The target was coenzyme PQQ synthesis protein D (PqqD) from Actinomycetes.

Target sequence: MPDLARLDPAFPPVRPSRHVRATVTDDGAMLLDLRGRGRWYALPASGARWWRHLAAGATADQAAEAVAAHYRIDPTRVRADIQAMVADLLSRGLLEIVGRKRRRWWPW

Starting minibinder sequence: MKKTEEQVEEIMDEATEIAEERGEDSPEQILEGAEAISKFLKKNGLDIEFIPIPFAKGPLKEVLKFLKKFLLNQ

Predicted starting complex, target first:
Amino acid sequence: MPDLARLDPAFPPVRPSRHVRATVTDDGAMLLDLRGRGRWYALPASGARWWRHLAAGATADQAAEAVAAHYRIDPTRVRADIQAMVADLLSRGLLEIVGRKRRRWWPW
Amino acid sequence: MKKTEEQVEEIMDEATEIAEERGEDSPEQILEGAEAISKFLKKNGLDIEFIPIPFAKGPLKEVLKFLKKFLLNQ
């Protein structure tokens, strides 16, 4: 059977983008995208906590577990929500995929 | 940003009313509220986009409180 070489989209290995500067507090985070004219993004406290763990080297899944523990939320629920958020942040260029900076033929 | 402290306070108060009127108890309310607040802020010269994170409770008012502190301390 032909194989379908596709990445699992649930939790790709991601990190904060190099062109993003973050001010992270317990109450929220401000992300500055340094590309172009500079655009600001605001995260609520739960997103800021997730971002802080990710910036410290945690995987997206480990950061989700930490958020779920802190807020006493079902970890399955938090993981599902994080999947959509990771996709959104990747599309905005606020996250980057670890170890895939050079794509074969896609212009990312 | 060239806004006075009074202008920031007024903008943030109205943004907080948007969050209160829409509620933030469900993922749908949070997503819709984030969009509404982002549009309101942009209309008022604050090009700041709220990232919708629907798993947390009560995030809109908390991020607005944080944003207000951030803007007043710039």
């Amino acid at each position: 059977m032909p194989d379908l070489a596709r990445l699992d989209p649930a939790f790709p290995p991601v990190r904060p983008s190099r062109h993003v500067r973050a001010t992270v507090t317990d109450d929220g985070a401000m992300l500055l995208d340094l590309r172009g004219r500079g655009r600001w993004y605001a995260l609520p406290a739960s997103g800021a906590r997730w971002w802080r763990h990710l910036a410290a080297g945690a995987t997206a899944d480990q950061a989700a577990e930490a958020v779920a523990a802190h807020y006493r939320i079902d970890p399955t629920r938090v993981r599902a929500d994080i999947q959509a958020m990771v996709a959104d942040l990747l599309s905005r260029g606020l996250l980057e995929i670890v170890g895939r900076k050079r794509r074969r033929w896609w212009p990312w | 940003m060239k806004k006075t402290e009074e202008q920031v306070e007024e903008i943030m108060d109205e943004a907080t009313e948007i969050a209160e009127e829409r509620g933030e108890d469900s993922p749908e309310q949070i997503l819709e509220g984030a969009e509404a607040i982002s549009k309101f802020l942009k209309k008022n010269g604050l090009d700041i986009e709220f990232i919708p994170i629907p798993f947390a409770k009560g995030p809109l008012k908390e991020v607005l409180k944080f944003l207000k502190k951030f803007l007043l301390n710039q």

All structures, and every gain, loss or tie in binding, were computed rather than measured.

## Round 1: K42D

The predicted effect of K42D on binding was neutral. The replacement removed binder Lys42 from beside the like-charged target Arg39, but Asp42 found no lasting partner, so that repulsion probably mattered little. The starting design remained the incumbent.

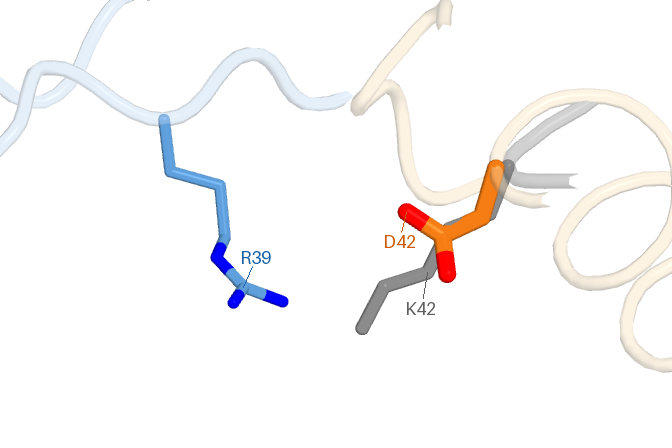
K42D near target Arg39, with the old side chain gray, the new one orange and the target blue. Only one of the repeated predictions is pictured each time, with dashes for its possible hydrogen bonds; the text follows the consensus of the predictions, so the two can differ.

## Round 2: D47H/F50I/L67W

With D47H/F50I/L67W, modelled binding was diminished, and the set was dropped. Binder His47 traded a salt bridge to target Arg39 for a backbone hydrogen bond to Trp40, and binder Ile50 only grazed target Ala42. These losses may have outweighed the added packing of binder Trp67 against target Trp40.

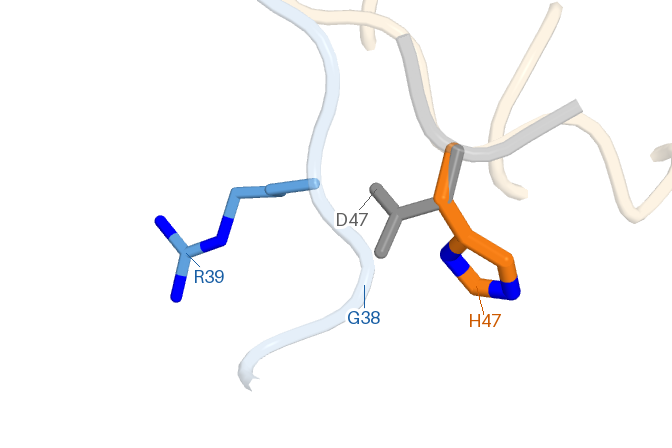
D47H beside target Gly38 and Arg39.

## Round 3: A56N

Carrying A56N, the binder was expected to bind much as before. Its loop residue Ala56 had only brushed target Ser46, whereas Asn56 rested against Ser46 and Tyr71. Elsewhere, binder Ile53 left target Gly47. The incumbent stayed.

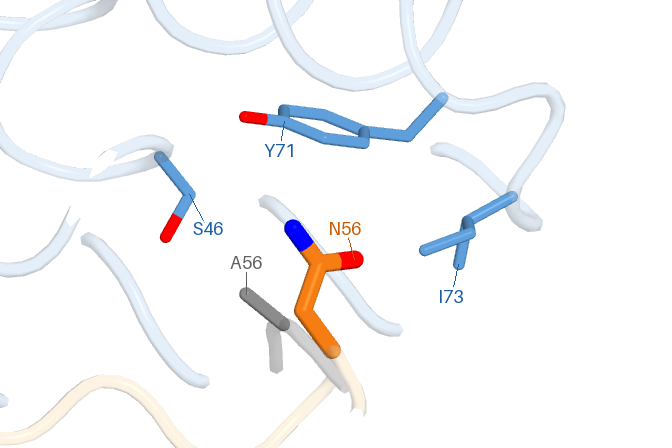
A56N with target Ser46, Tyr71 and Ile73.

## Round 4: E49K/P59A/F66Y

The E49K/P59A/F66Y variant was predicted to bind about equally well and was not kept. Reversing the charge of binder Glu49 broke salt bridges to target Arg39 and Arg92 but spared its backbone hydrogen bonds. Binder Tyr66 preserved the ring's packing and added a hydrogen bond to the backbone of target Thr23, perhaps offsetting the loss.

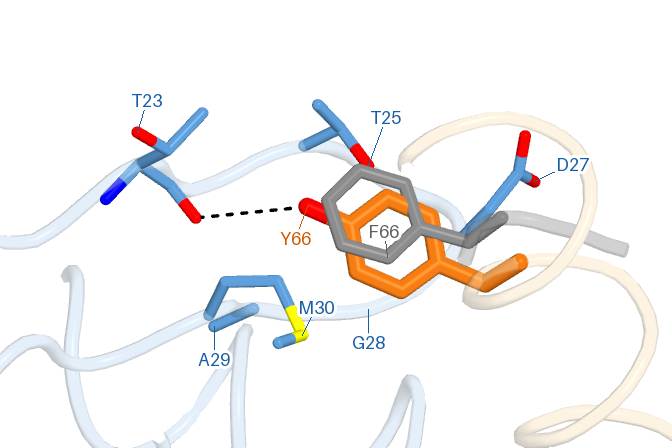
F66Y among target Thr23, Thr25 and Asp27 through Met30.

## Round 5: I51Y/P54R/F66Q

The computed effect of I51Y/P54R/F66Q was strongly unfavorable, and the incumbent stood. Binder Ile51 had nestled among target Tyr41, Leu43, Leu89 and Arg92, while binder Phe66 had covered the stretch around target Gly28. Crowding the first site or making the second polar could have been costly, but the variant could not be placed reliably, leaving the cause uncertain.

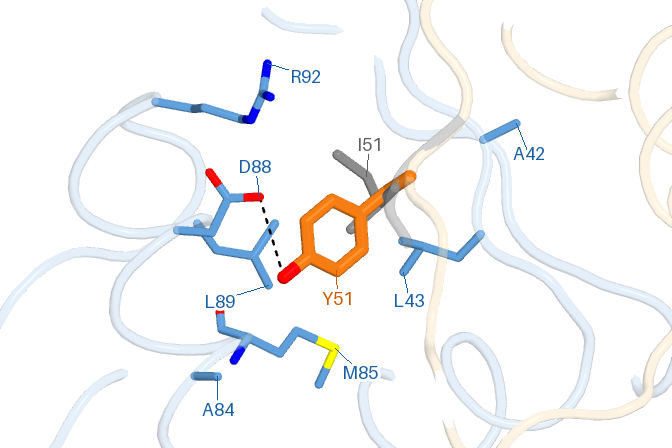
I51Y with target residues including Leu43, Met85, Leu89 and Arg92.

## Round 6: L67I

When L67I was examined, predicted binding was greatly enhanced, and this variant became the incumbent. In the binder's third helix, residue 67 shifted its contact from target Met30 to Ala42. Binder Phe50 also reached target Pro44, although binder Ile53 left target Gly47. Branching nearer the backbone may have seated the helix more snugly, but these modest shifts did not fully explain so large a gain.

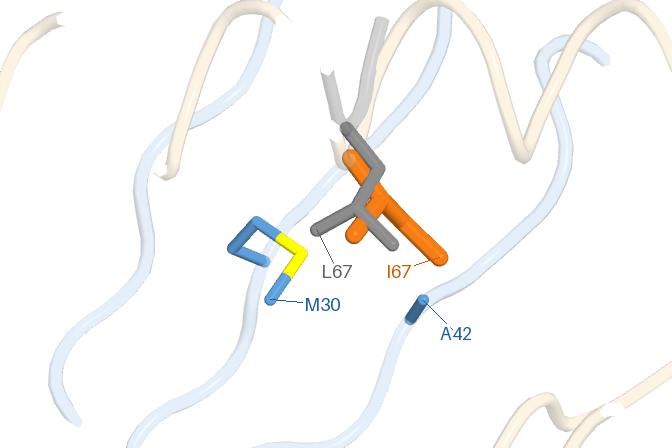
L67I with target Met30 and Ala42.

## Round 7: I53P

Bearing I53P, the binder was predicted to bind less readily, so the replacement was set aside. In the loop after the binder's strand, proline kept the contact with target Pro44 but lost Met85, and binder Phe50 left target Ala42. The rigid ring apparently fitted poorly alongside the neighbors it had here.

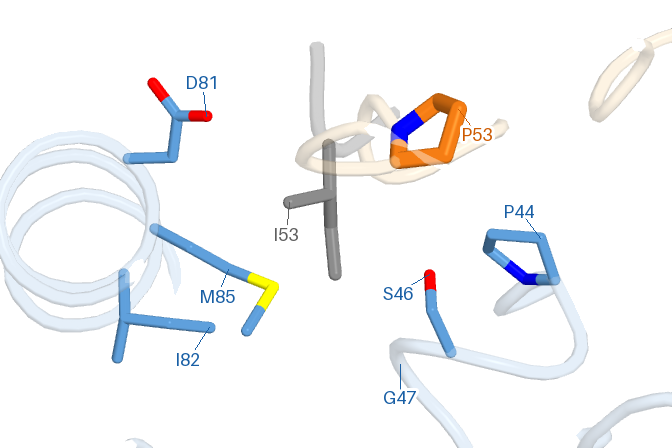
I53P with target residues including Pro44, Gly47 and Met85.

## Round 8: E49Y/I51M/A56I

The E49Y/I51M/A56I variant bound worse in the predictions and was discarded. Binder Tyr49 gave up the salt bridges to target Arg39 and Arg92, while binder Met51 extended to target Asp88. Binder Ile56 gained packing against target Ser46, Tyr71, Ile73 and Val78, but neighboring binder Phe55 lost target Ser46 and Val67. No single replacement could be blamed from this round alone.

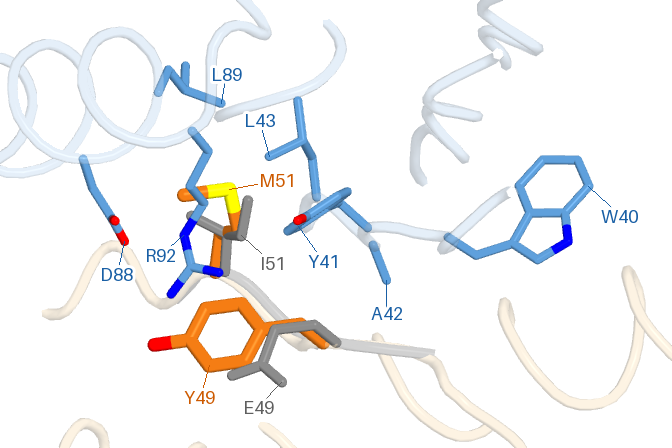
I51M and E49Y with target residues including Tyr41, Leu43, Asp88 and Arg92.

## Round 9: E49D

E49D had an unfavorable effect on modelled binding, and the binder's strand kept Glu49. Aspartate preserved the salt bridges and the backbone pairing with target Trp40 and Ala42, but no longer lay against target Arg92. Glutamate's extra methylene probably supplied a fit that charge alone could not.

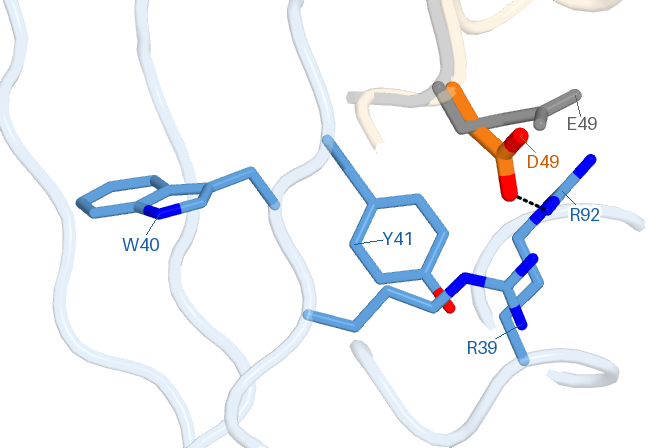
E49D with target Arg39, Trp40, Tyr41 and Arg92.

## Round 10: F70D

With F70D, predicted binding was sharply diminished, and the incumbent held. Phe70, in the binder's third helix, had leaned on target Thr23, Met30 and Trp40, whereas aspartate made no persistent contact. A short, charged side chain was presumably a poor cover for this largely nonpolar patch.

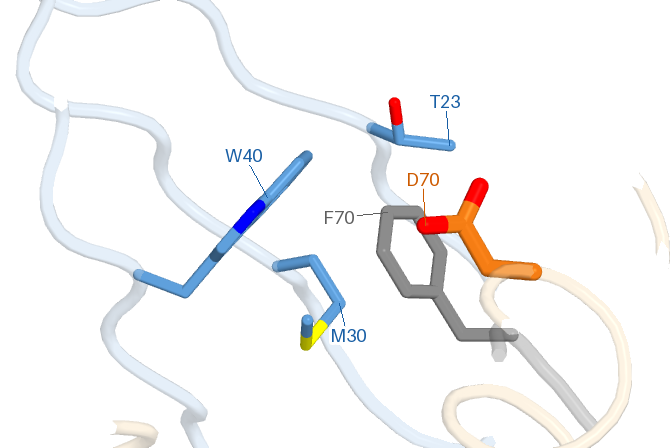
F70D facing target Thr23, Met30 and Trp40.

## Round 11: E32D/V63I/F70K

Given E32D/V63I/F70K, the binder was expected to bind far less readily, and none was kept. Binder residue 32 stayed off the interface, and binder Ile63 added contact with target Leu43. Binder Lys70, however, lost target Met30 and Trp40. As in the previous round, removing the aromatic ring was the likeliest cause.

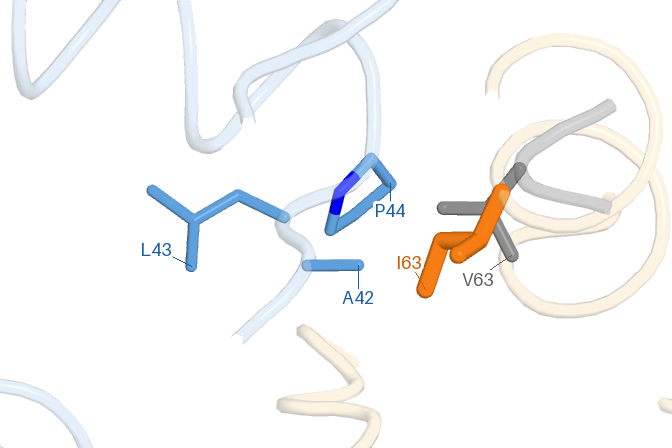
V63I beside target Ala42, Leu43 and Pro44.

## Round 12: F50D/P54A/F55Y

The F50D/P54A/F55Y variant was computed to bind far worse and was rejected. Binder Phe50 had covered target Ala42 and Pro44, and binder Phe55 had occupied a site lined by target Val67, Ile73, Val78 and Ile82. Burying a charge or a hydroxyl at such sites could be costly, but no dependable bound arrangement emerged to support that explanation.

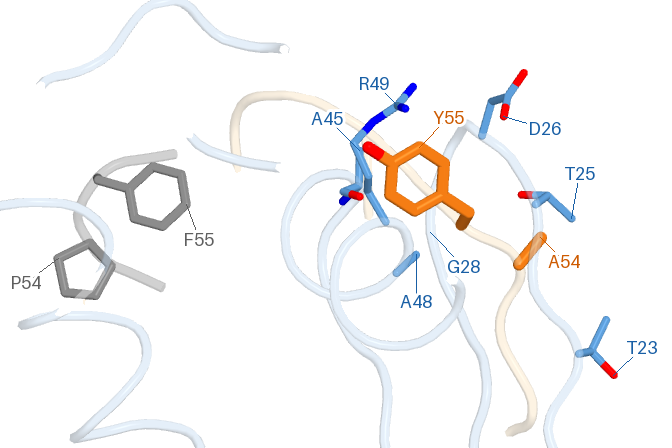
F55Y and P54A, with the variant laid onto the incumbent's pose, near target residues including Thr25, Asp26, Ala45 and Arg49.

## Round 13: I51M

On its own, I51M was unfavorable for predicted binding, so binder Ile51 stayed. Methionine retained the old contacts and added target Asp88 and Arg92, while binder Phe50 slipped off target Pro44. A compact, branched side chain seemed to suit this site better than a longer, flexible one that touched more of it.

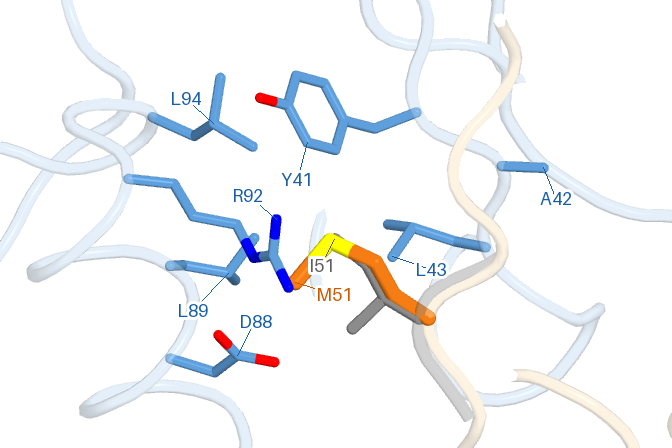
I51M among target residues including Tyr41, Leu43, Asp88, Leu89 and Arg92.

## Round 14: F50L/P52V/I53P

When F50L/P52V/I53P was examined, modelled binding was greatly enhanced, giving a new incumbent. Binder Leu50 only skimmed target Ala42, but binder Val52 gained target Pro44, and binder Pro53 lay against target Pro44, Gly47 and Met85. Binder Ile51 also reached Met85, and binder Glu62 hydrogen-bonded to the backbone of target Ala45.

Because I53P alone had been unfavorable, its new neighbors probably let the loop settle differently. The gain belonged to the combination.

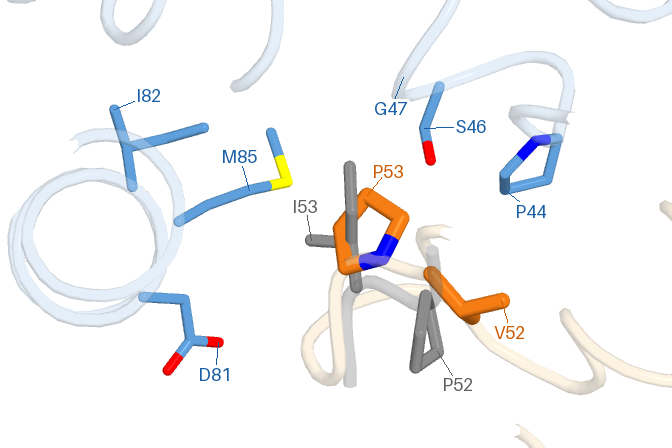
I53P and P52V with target residues including Pro44, Gly47 and Met85.

## Round 15: F66L/K69A/F70Q

With F66L/K69A/F70Q in its third helix, the binder was predicted to bind much less readily, and the set was dropped. Its Leu66 lost target Thr25 and Asp27, its Ala69 lost a salt bridge to target Asp27, and its Gln70 lost target Trp40. Stripping both rings from this helix face probably accounted for much of the decline.

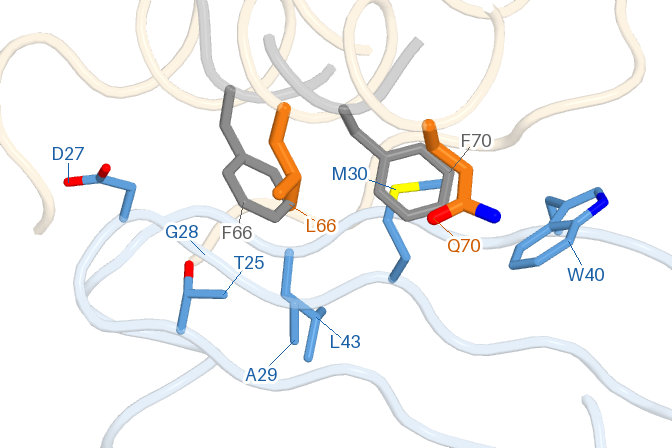
F66L and F70Q with target residues including Thr25, Asp27, Met30 and Trp40.

## Round 16: R22I/A56L/P59V

The R22I/A56L/P59V variant bound better in the predictions and became the incumbent. Binder Leu56 reached target Tyr71 and Ile73, binder Val59 kept proline's contact with target Pro44, and binder residue 22 remained off the interface. Binder Lys69 lost its salt bridge, suggesting that it was dispensable. Nonpolar packing by Leu56 was a plausible source of the gain, given that polar asparagine had been neutral there, but it was not tested alone.

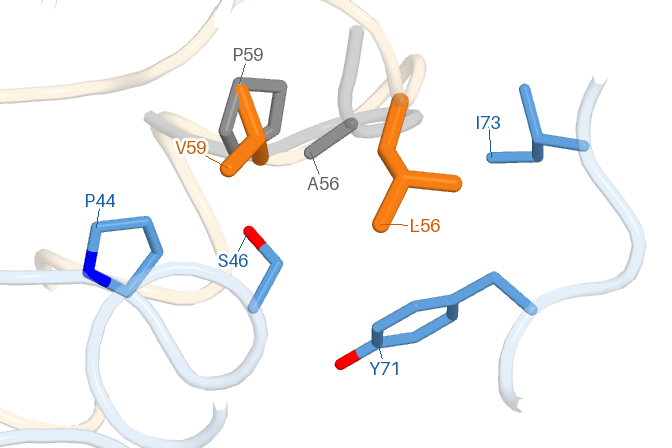
A56L and P59V with target Pro44, Ser46, Tyr71 and Ile73.

## Round 17: F66K

The computed effect of F66K was unfavorable, and binder Phe66 was retained. Lysine still lay along target Asp27 through Met30, and it added a hydrogen bond to target Thr25 and a salt bridge to Asp27. Such polar bonds compete with water, and they apparently did not repay the loss of a broad, flat ring.

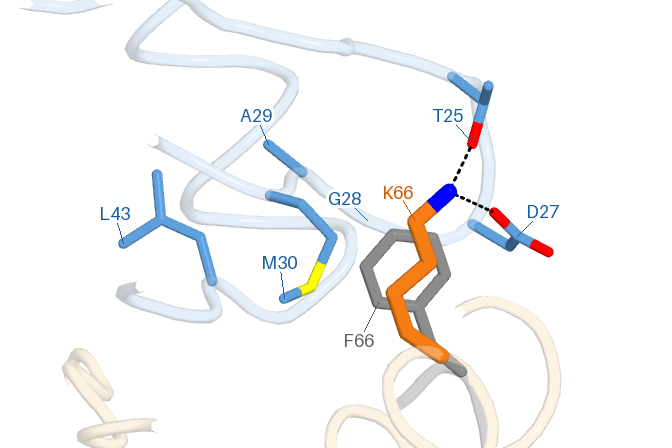
F66K with target Thr25, Asp27 through Met30, and Leu43.

## Round 18: V8I/Q29N/N44K

With V8I/Q29N/N44K, predicted binding was essentially unaffected, and the incumbent remained. These positions in the binder's first two helices had no sustained contact with the target before or after replacement.

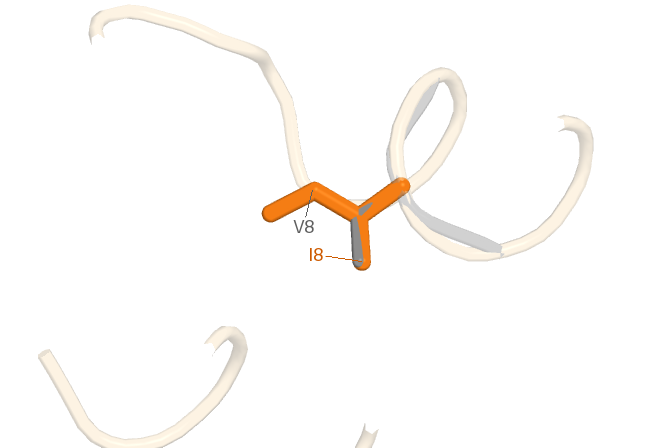
V8I, with no target residue close enough to be drawn.

## What the predictions favored

The best design came from round 16 and carried R22I/F50L/P52V/I53P/A56L/P59V/L67I. It was predicted to bind far better than the start, through a confidently modelled interface.

Final sequence: MKKTEEQVEEIMDEATEIAEEIGEDSPEQILEGAEAISKFLKKNGLDIELIVPPFLKGVLKEVLKFIKKFLLNQ

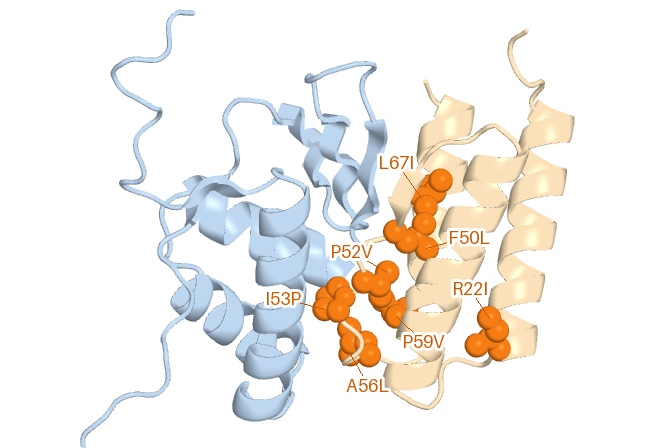
The final complex, with the target pale blue, the binder pale orange and side chains that differ from the start as orange spheres.

The predictions favored backbone pairing of binder residues 49 and 51 with the target strand at Trp40 and Ala42, surrounded by nonpolar packing. In the binder, glutamate suited position 49 better than aspartate, although lysine was tolerated in one combination, and isoleucine suited position 51 better than methionine.

The binder's loop fared best with Val52 and Pro53 against target Pro44, introduced together with binder Leu50. It held Phe55 in the hydrophobic site around target Val78, and Leu56 beside target Tyr71 and Ile73. On the binder's third helix, the predictions favored isoleucine at 67, facing target Ala42, and aromatic rings at 66 and 70, covering target Asp27 through Met30 and Trp40.

They disfavored charged side chains in place of those rings, Pro53 without its accompanying replacements, and combinations that put polar groups at binder positions 50, 51 or 55. Extra contacts alone did not ensure better predicted binding.